# Exploring a minibinder's interface with an ASCH domain protein

The target is an ASCH domain-containing protein from Piscirickettsiaceae, and the sequence shown may be just one domain of it.

Target sequence: MKALIIKQPWVDLILSGKKTWEMRSRPTNIRGRIGIIEQGTGLIVGEVKVSYSMPFEANELSSSFYYRNHRIKDIDVLKKYRHAWVFEDAKRYEKPIPYKHPQGAVVWVNIGEPACDSARIKGQQP

Starting minibinder, 68 residues: QNPYPYNPQDDNGGAGADPETRAYRRALQAMSPAERAERFERNFQEGLRHMSPEMRREVLEARRRARQ

The target's site includes a pocket around W10, E22, M23 and Y81, a basic stretch around R24 and R26, and a largely nonpolar surface from Y52 to F56, beside helical F65 and Y66. All structures here, and all judgments of whether binding rises, falls or holds steady, come from computation rather than measurement.

Every substitution is in the binder. Each step modifies the best design so far, initially the starting design, and is compared with it.

## Step 1: E20->D and Y24->R

Q: What follows from shortening an acid and replacing a nearby ring with arginine?

A: The variant ranks far lower and is dropped. Originally, binder E20 forms a salt bridge with target R26, while binder Y24 lies against target R26 and P27 and hydrogen-bonds to target H83. The variant has no reliable placement. A positive charge beside target R26 could be unwelcome, but this step cannot separate the substitutions.

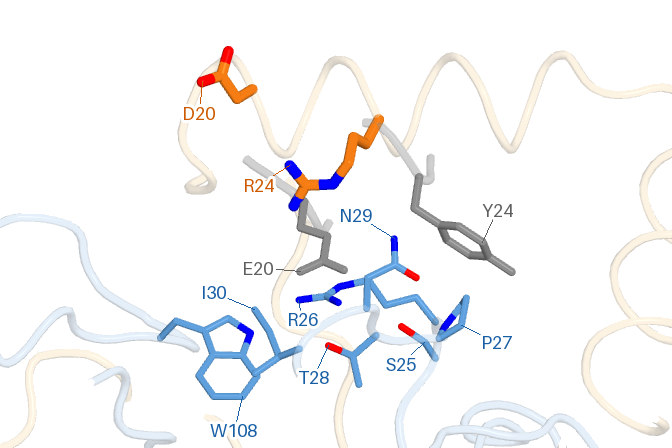
Y24->R and E20->D, laid onto the earlier pose near target R26 and P27, with old side chains gray, new ones orange and target residues blue. Only one of the repeated predictions is pictured each time, with dashes for its possible hydrogen bonds; the discussion ignores those that don't recur across predictions.

## Step 2: Q9->R

Q: How does arginine fare at this loop position?

A: Predicted binding is essentially unchanged, so Q9 stays. The glutamine only grazes the target, whereas arginine rests against target V106, and binder E20 gains a salt bridge to target K2. Added contacts evidently need not improve a design.

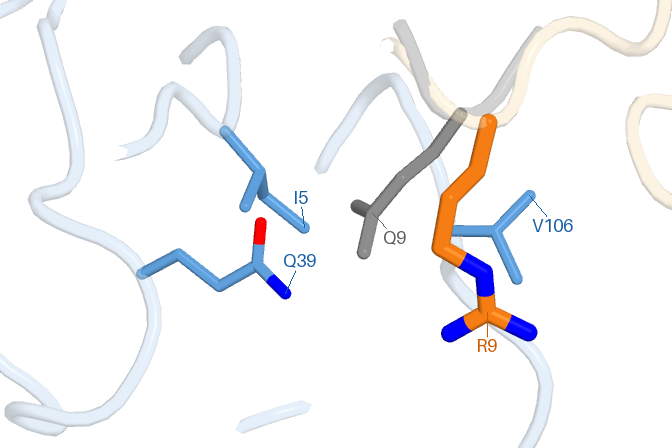
Q9->R near target I5, Q39 and V106.

## Step 3: Q9->D and D11->Y

Q: What if the loop gains an acid at one position and trades one for a ring at another?

A: The variant ranks about level, and neither substitution is kept. Binder D9 pairs with target K80 and hydrogen-bonds to target Y81. Position 11 gives up its hydrogen bond to target S25, and the tyrosine lies along target I5, I6 and K7, its backbone bonding to target Q39. Gains and losses may cancel.

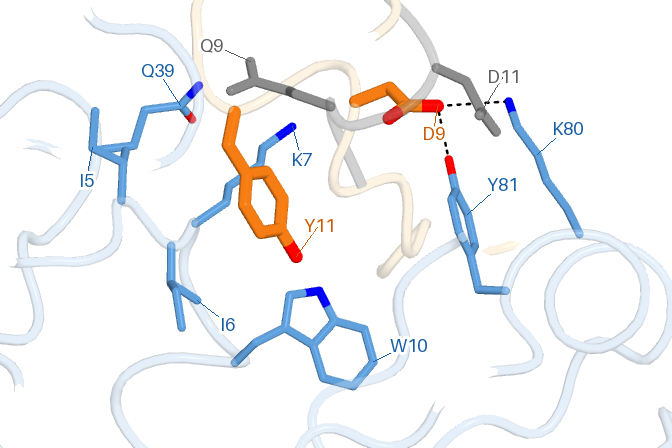
Q9->D and D11->Y near target I5, I6, K7, K80 and Y81, with the old binder laid onto the new pose.

## Step 4: L48->Q

Q: What does a polar amide do in place of this helix 3 leucine?

A: It is expected to reduce affinity, so L48 stays. Leucine sits against target M54, which glutamine hardly reaches. Binder F44 also loses target F56, suggesting that the leucine supports a wider hydrophobic cluster.

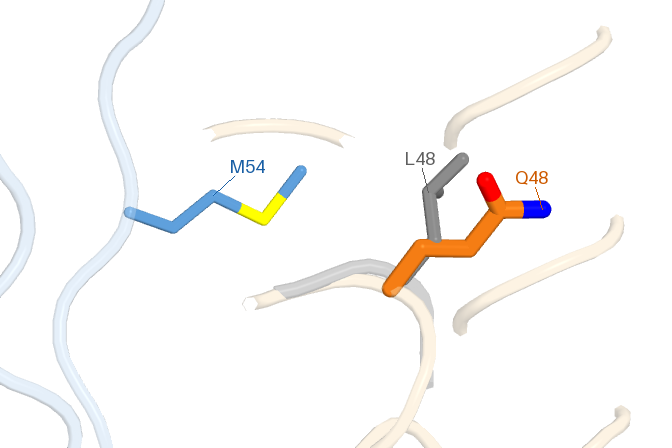
L48->Q beside target M54.

## Step 5: Q1->K

Q: Does a lysine at the N-terminus matter?

A: The ranking hardly moves, and the substitution is not adopted. Neither side chain makes lasting contact with the target, so the new charge presumably has nothing to act on.

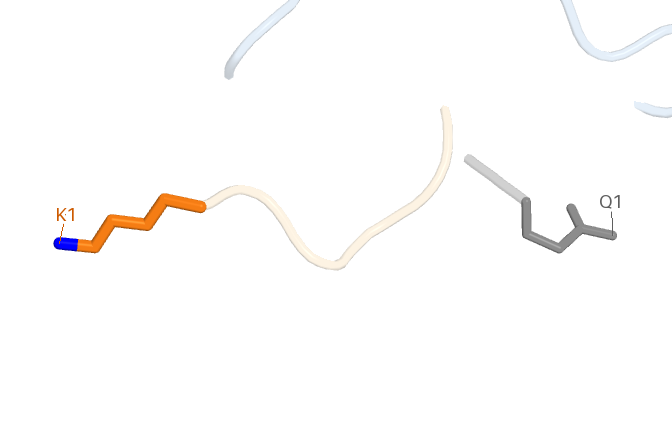
Q1->K, with the old binder laid onto the new pose and no target residue close enough to draw.

## Step 6: Y24->K

Q: How does lysine compare with tyrosine in helix 2?

A: It gives a far poorer predicted binder, and Y24 stays. Tyrosine offers a flat face to target R26 and P27 and a hydrogen bond to target H83, while the variant cannot be placed reliably. As in step 1, losing the ring, adding positive charge near target R26, or both could be responsible.

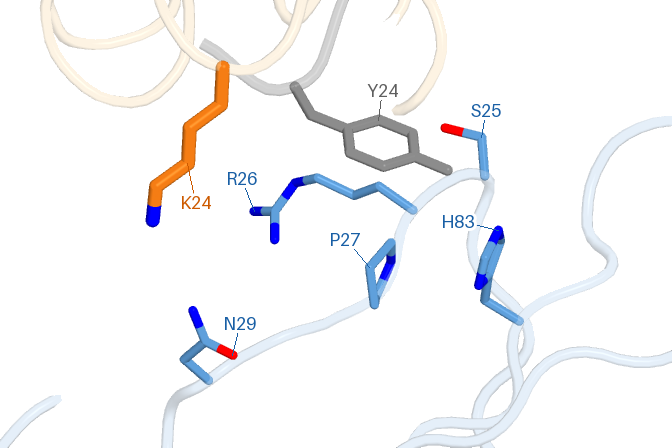
Y24->K, laid onto the earlier pose near target R26, P27 and H83.

## Step 7: N7->V and F40->R

Q: What comes of valine in the loop and arginine in helix 3?

A: The pair is predicted to destabilize the complex greatly and is discarded. Position 7 only brushes target K7 and Y81 either way. Binder F40 covers target P55, F56 and E57; arginine keeps P55 and forms a salt bridge with E57, but loses F56 and approaches the like-charged target R82. That makes F40->R the likelier cause, although it is not tested alone.

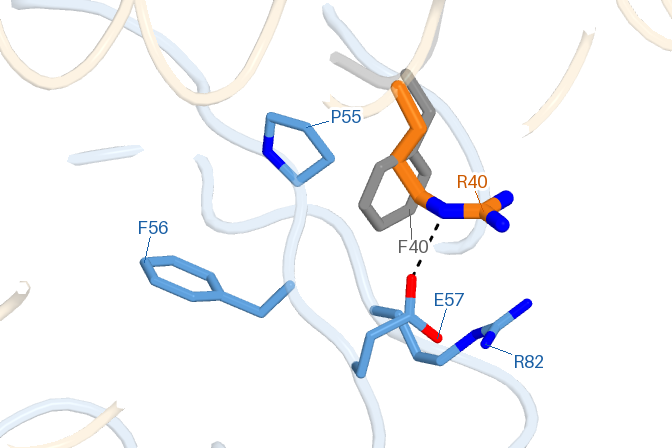
F40->R near target P55, F56, E57 and R82.

## Step 8: F44->I

Q: What happens when a branched aliphatic side chain replaces this ring?

A: The design ranks lower, so F44 remains. Phenylalanine spans target M54 and F56, while isoleucine meets target P55 instead. Farther away, binder Y24 loses its hydrogen bond to target H83. Reach and shape appear to matter here beyond hydrophobicity.

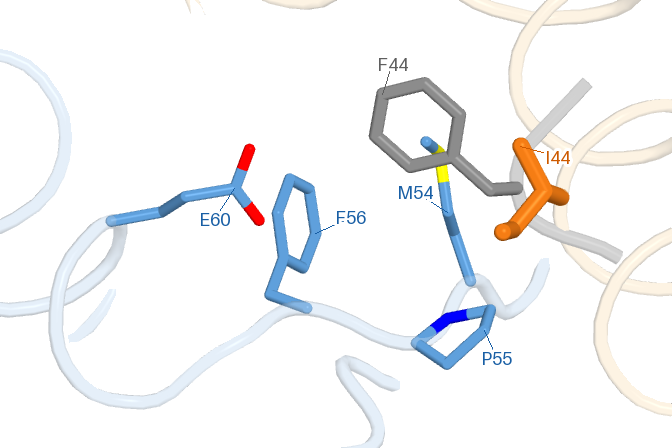
F44->I near target M54, P55 and F56.

## Step 9: L48->E

Q: How does an acid fare at position 48?

A: It is expected to hurt binding and is set aside. Glutamate loses the leucine's contact with target M54, and binder F44 disengages from target M54 and F56. With neutral glutamine also ranking lower, the shared problem is probably the loss of nonpolar packing.

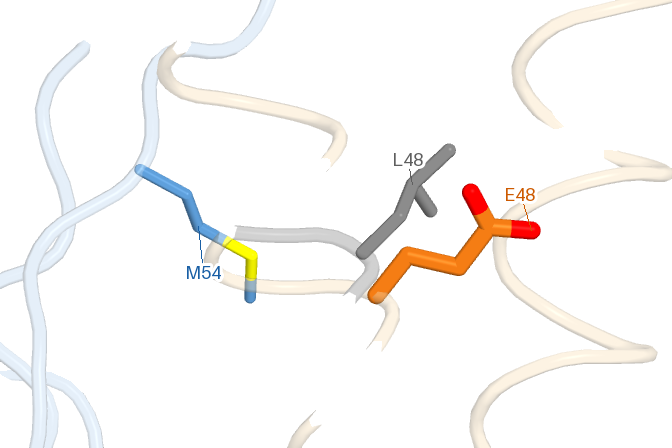
L48->E beside target M54.

## Step 10: E20->D

Q: What does the shorter acid do by itself?

A: Predicted affinity holds steady, and E20 is retained. Aspartate preserves both the close contact and the salt bridge with target R26, so either length seems to serve. This points to Y24->R as the main cause of the large drop in step 1.

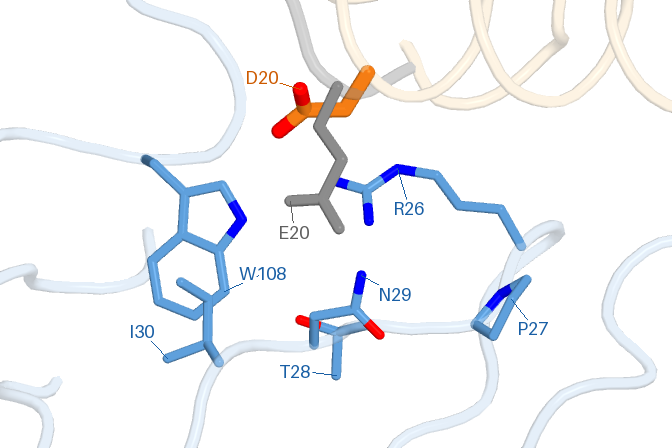
E20->D near target R26 and P27.

## Step 11: D10->E and D18->T

Q: What if one loop acid grows longer and another becomes threonine?

A: The result is a poorer predicted binder and is not kept. Binder E10 reproduces the aspartate's contacts with target R24 and S25. Binder T18 still touches target V107 but loses the salt bridge to target R26, and binder T21 stops hydrogen-bonding to that arginine. These losses are the plausible cause, though the substitutions are not separated.

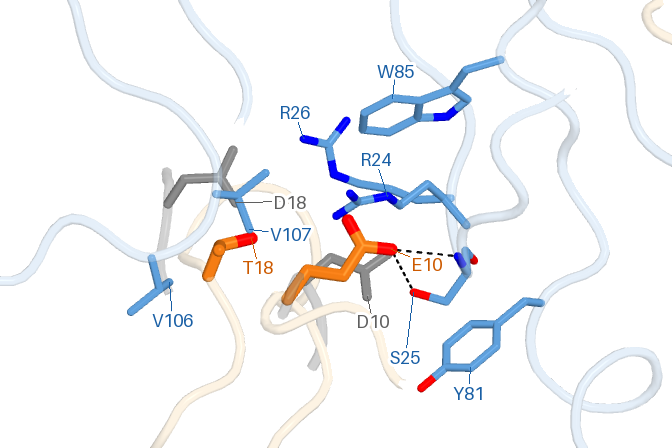
D10->E and D18->T near target R24, S25, R26 and V107.

## Step 12: D18->W

Q: How does a large ring compare with the acid at position 18?

A: The variant ranks lower, so D18 stays. Tryptophan keeps contact with target V107 and adds target W108, but gives up the salt bridge to target R26. Both replacements tried here remove that charge pair, suggesting it is worth more than extra nonpolar surface.

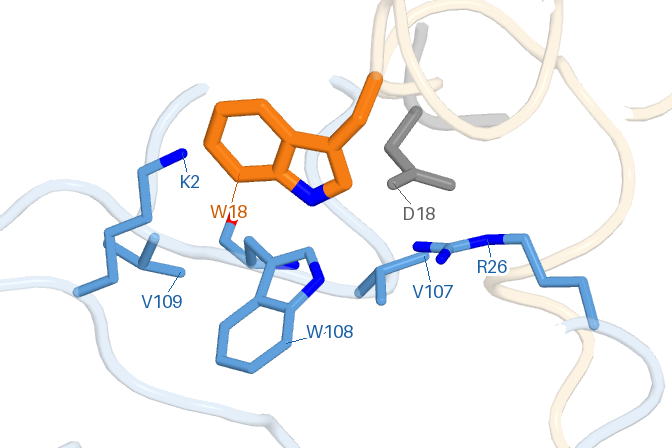
D18->W near target R26, V107 and W108.

## Step 13: V59->W

Q: What does more bulk do at this helix 4 position?

A: It is predicted to destabilize the complex and is dropped. Valine touches target F65 and Y66, and tryptophan reaches target M54 and F56 as well. However, the backbone of binder A66 loses its hydrogen bond to target N59. The ring may displace the helix, but the contacts do not settle this.

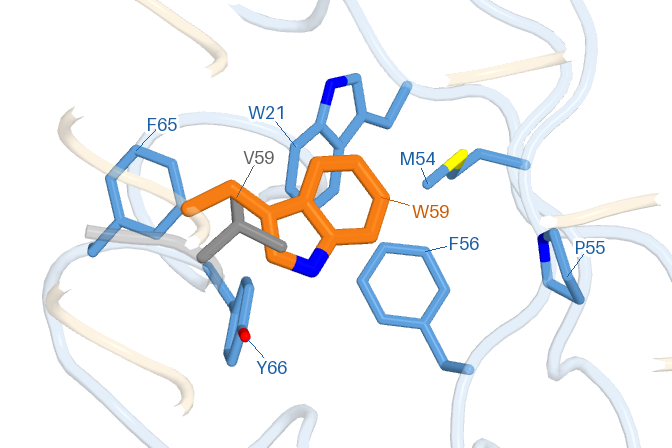
V59->W among target M54, F56, F65 and Y66.

## Step 14: G47->W

Q: What follows when a helix 3 glycine becomes tryptophan?

A: The design ranks far lower, and G47 is retained. Glycine makes only glancing contact with target Y52 and M54, and the variant has no dependable pose. The helix probably passes too close to the target here to fit so large a side chain.

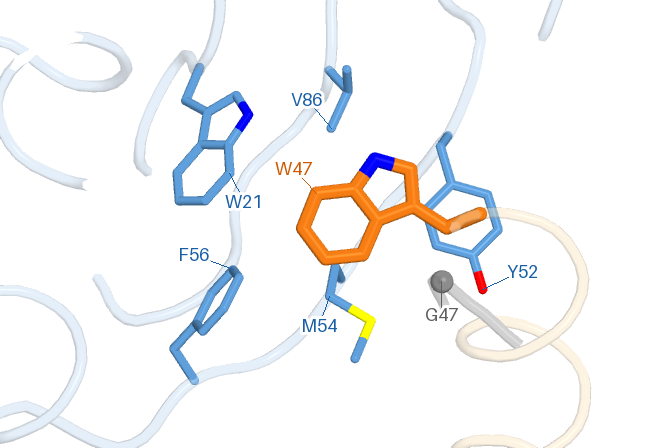
G47->W near target W21, Y52, M54 and F56.

## Step 15: A62->H

Q: How does histidine compare with alanine in helix 4?

A: It is expected to enhance affinity, and the variant becomes the best design so far. Alanine touches only target Y66. Histidine lies against target F65 and Y66 and hydrogen-bonds to target S63, although binder Y4 loses touch with target P9. A ring with polar nitrogens seems well matched to aromatic surface bordered by a hydroxyl.

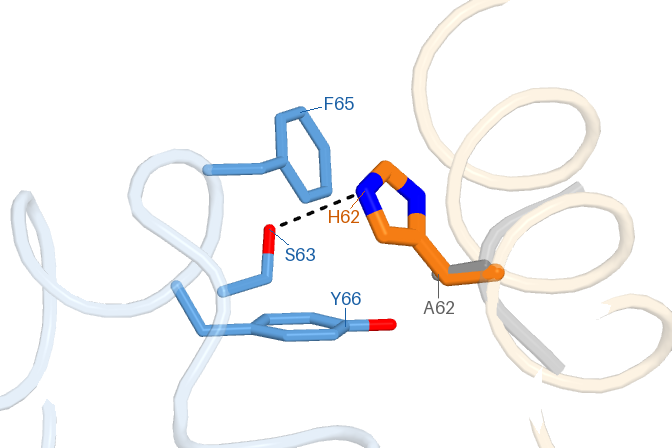
A62->H beside target S63, F65 and Y66.

## Step 16: D11->P and H62->A

Q: What if proline enters the loop while position 62 returns to alanine?

A: The variant ranks lower, so D11 and H62 stay. Binder D11, which now rests against target K80, gives way to a proline touching target V106. Alanine forfeits the contacts with target S63 and F65. Undoing step 15 could explain the decline, leaving the proline's own effect uncertain.

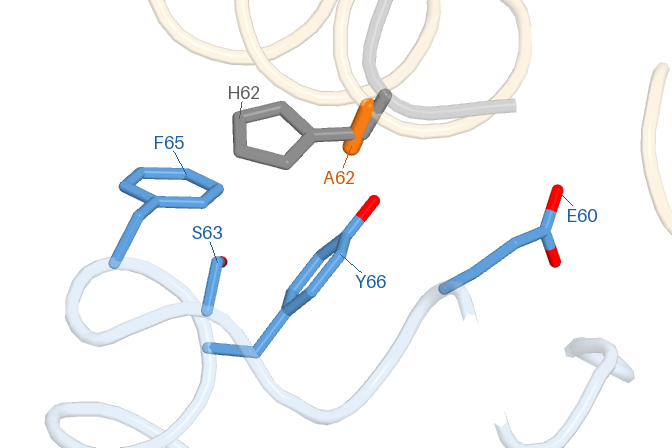
H62->A beside target S63, F65 and Y66.

## Step 17: D11->Y and G14->S

Q: What comes of tyrosine at position 11 with serine in helix 1?

A: This is a better predicted binder, and both substitutions are carried forward. The pose shifts. Position 11 leaves target K80, and its tyrosine settles among target W10, M23, I72, V77 and Y81, hydrogen-bonding to target E22. Binder Y6 occupied this pocket in the starting design. Binder S14 touches target V106, where glycine had no steady contact, and binder N12 gains hydrogen bonds.

Neither substitution earns sole credit. D11->Y sat elsewhere and brought no gain alongside Q9->D in step 3, so context appears to matter.

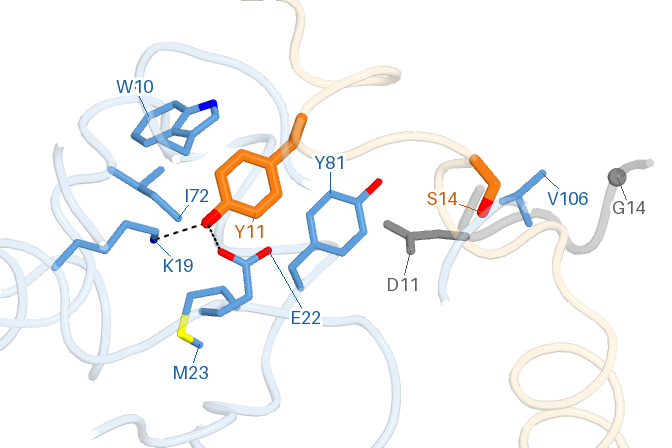
D11->Y and G14->S near target W10, E22, M23, Y81 and V106, with the old binder laid onto the new pose.

## Step 18: A15->E

Q: What does an acid do at this helix 1 position?

A: It is expected to help binding and joins the best design so far. Alanine only skims target K80 and Y81. Glutamate forms a salt bridge with target R24, hydrogen-bonds to the side chain and backbone of target S25, and leans on target Y81. It apparently fills the role binder D10 had at the start, while D10 now pairs with target K80.

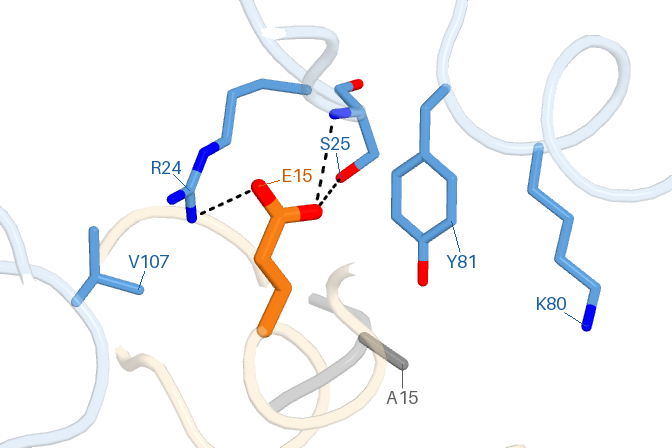
A15->E near target R24, S25 and Y81.

## Step 19: F44->V

Q: How does valine fare at position 44 in this background?

A: It is expected to reduce affinity, so F44 stays. Valine touches target M54 and P55 but misses target F56, and binder H62 loses its hydrogen bond to target S63. Isoleucine also missed target F56, supporting the inference that the ring's reach matters.

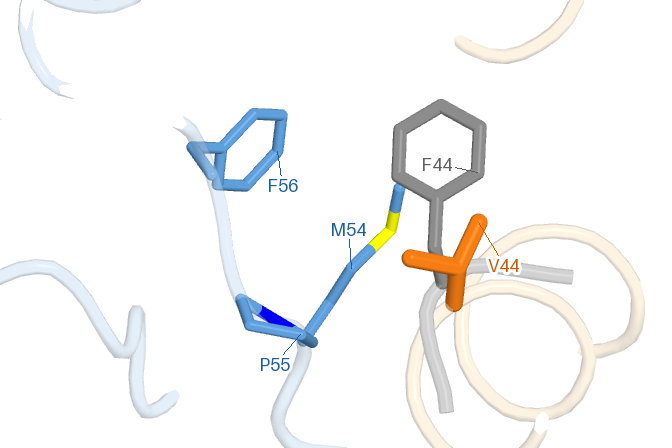
F44->V near target M54, P55 and F56.

## The resulting design

The overall best design comes from step 18 and carries D11->Y, G14->S, A15->E and A62->H. It ranks far higher than the start, and its interface is predicted with confidence.

Final sequence: QNPYPYNPQDYNGSEGADPETRAYRRALQAMSPAERAERFERNFQEGLRHMSPEMRREVLEHRRRARQ

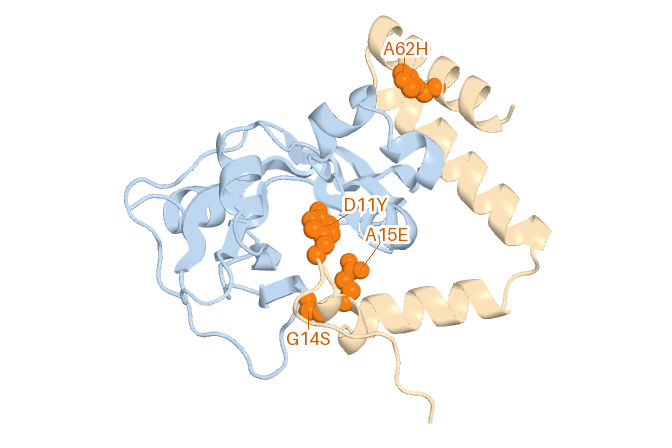
The whole final complex, with the target pale blue, the binder pale orange and side chains that differ from the start as orange spheres.

## What this target wants from a binder

The predictions favor acids facing the target's arginines: binder E15 at target R24, and binder D18 plus either E20 or D20 at target R26. Beside them, they favor tyrosine at binder position 24. In the target pocket around W10, M23 and Y81, the preferred design places binder Y11, introduced together with S14, with its ring against nonpolar walls and a hydrogen bond to target E22.

Across target M54 to F56, the predictions favor aromatic binder F40 and F44 and nonpolar L48, with glycine at 47. Against target F65 and Y66, they favor a compact binder V59 and the polar ring of H62.

They disfavor positive residues at binder position 24 and probably 40, polar residues at 48, smaller branched residues at 44, loss of the acid at 18, and tryptophan at 47 or 59. Binder positions 1 and 9 appear tolerant of the substitutions tried. Extra contacts alone do not ensure better predicted binding, especially when they cost an existing charge pair or nonpolar fit.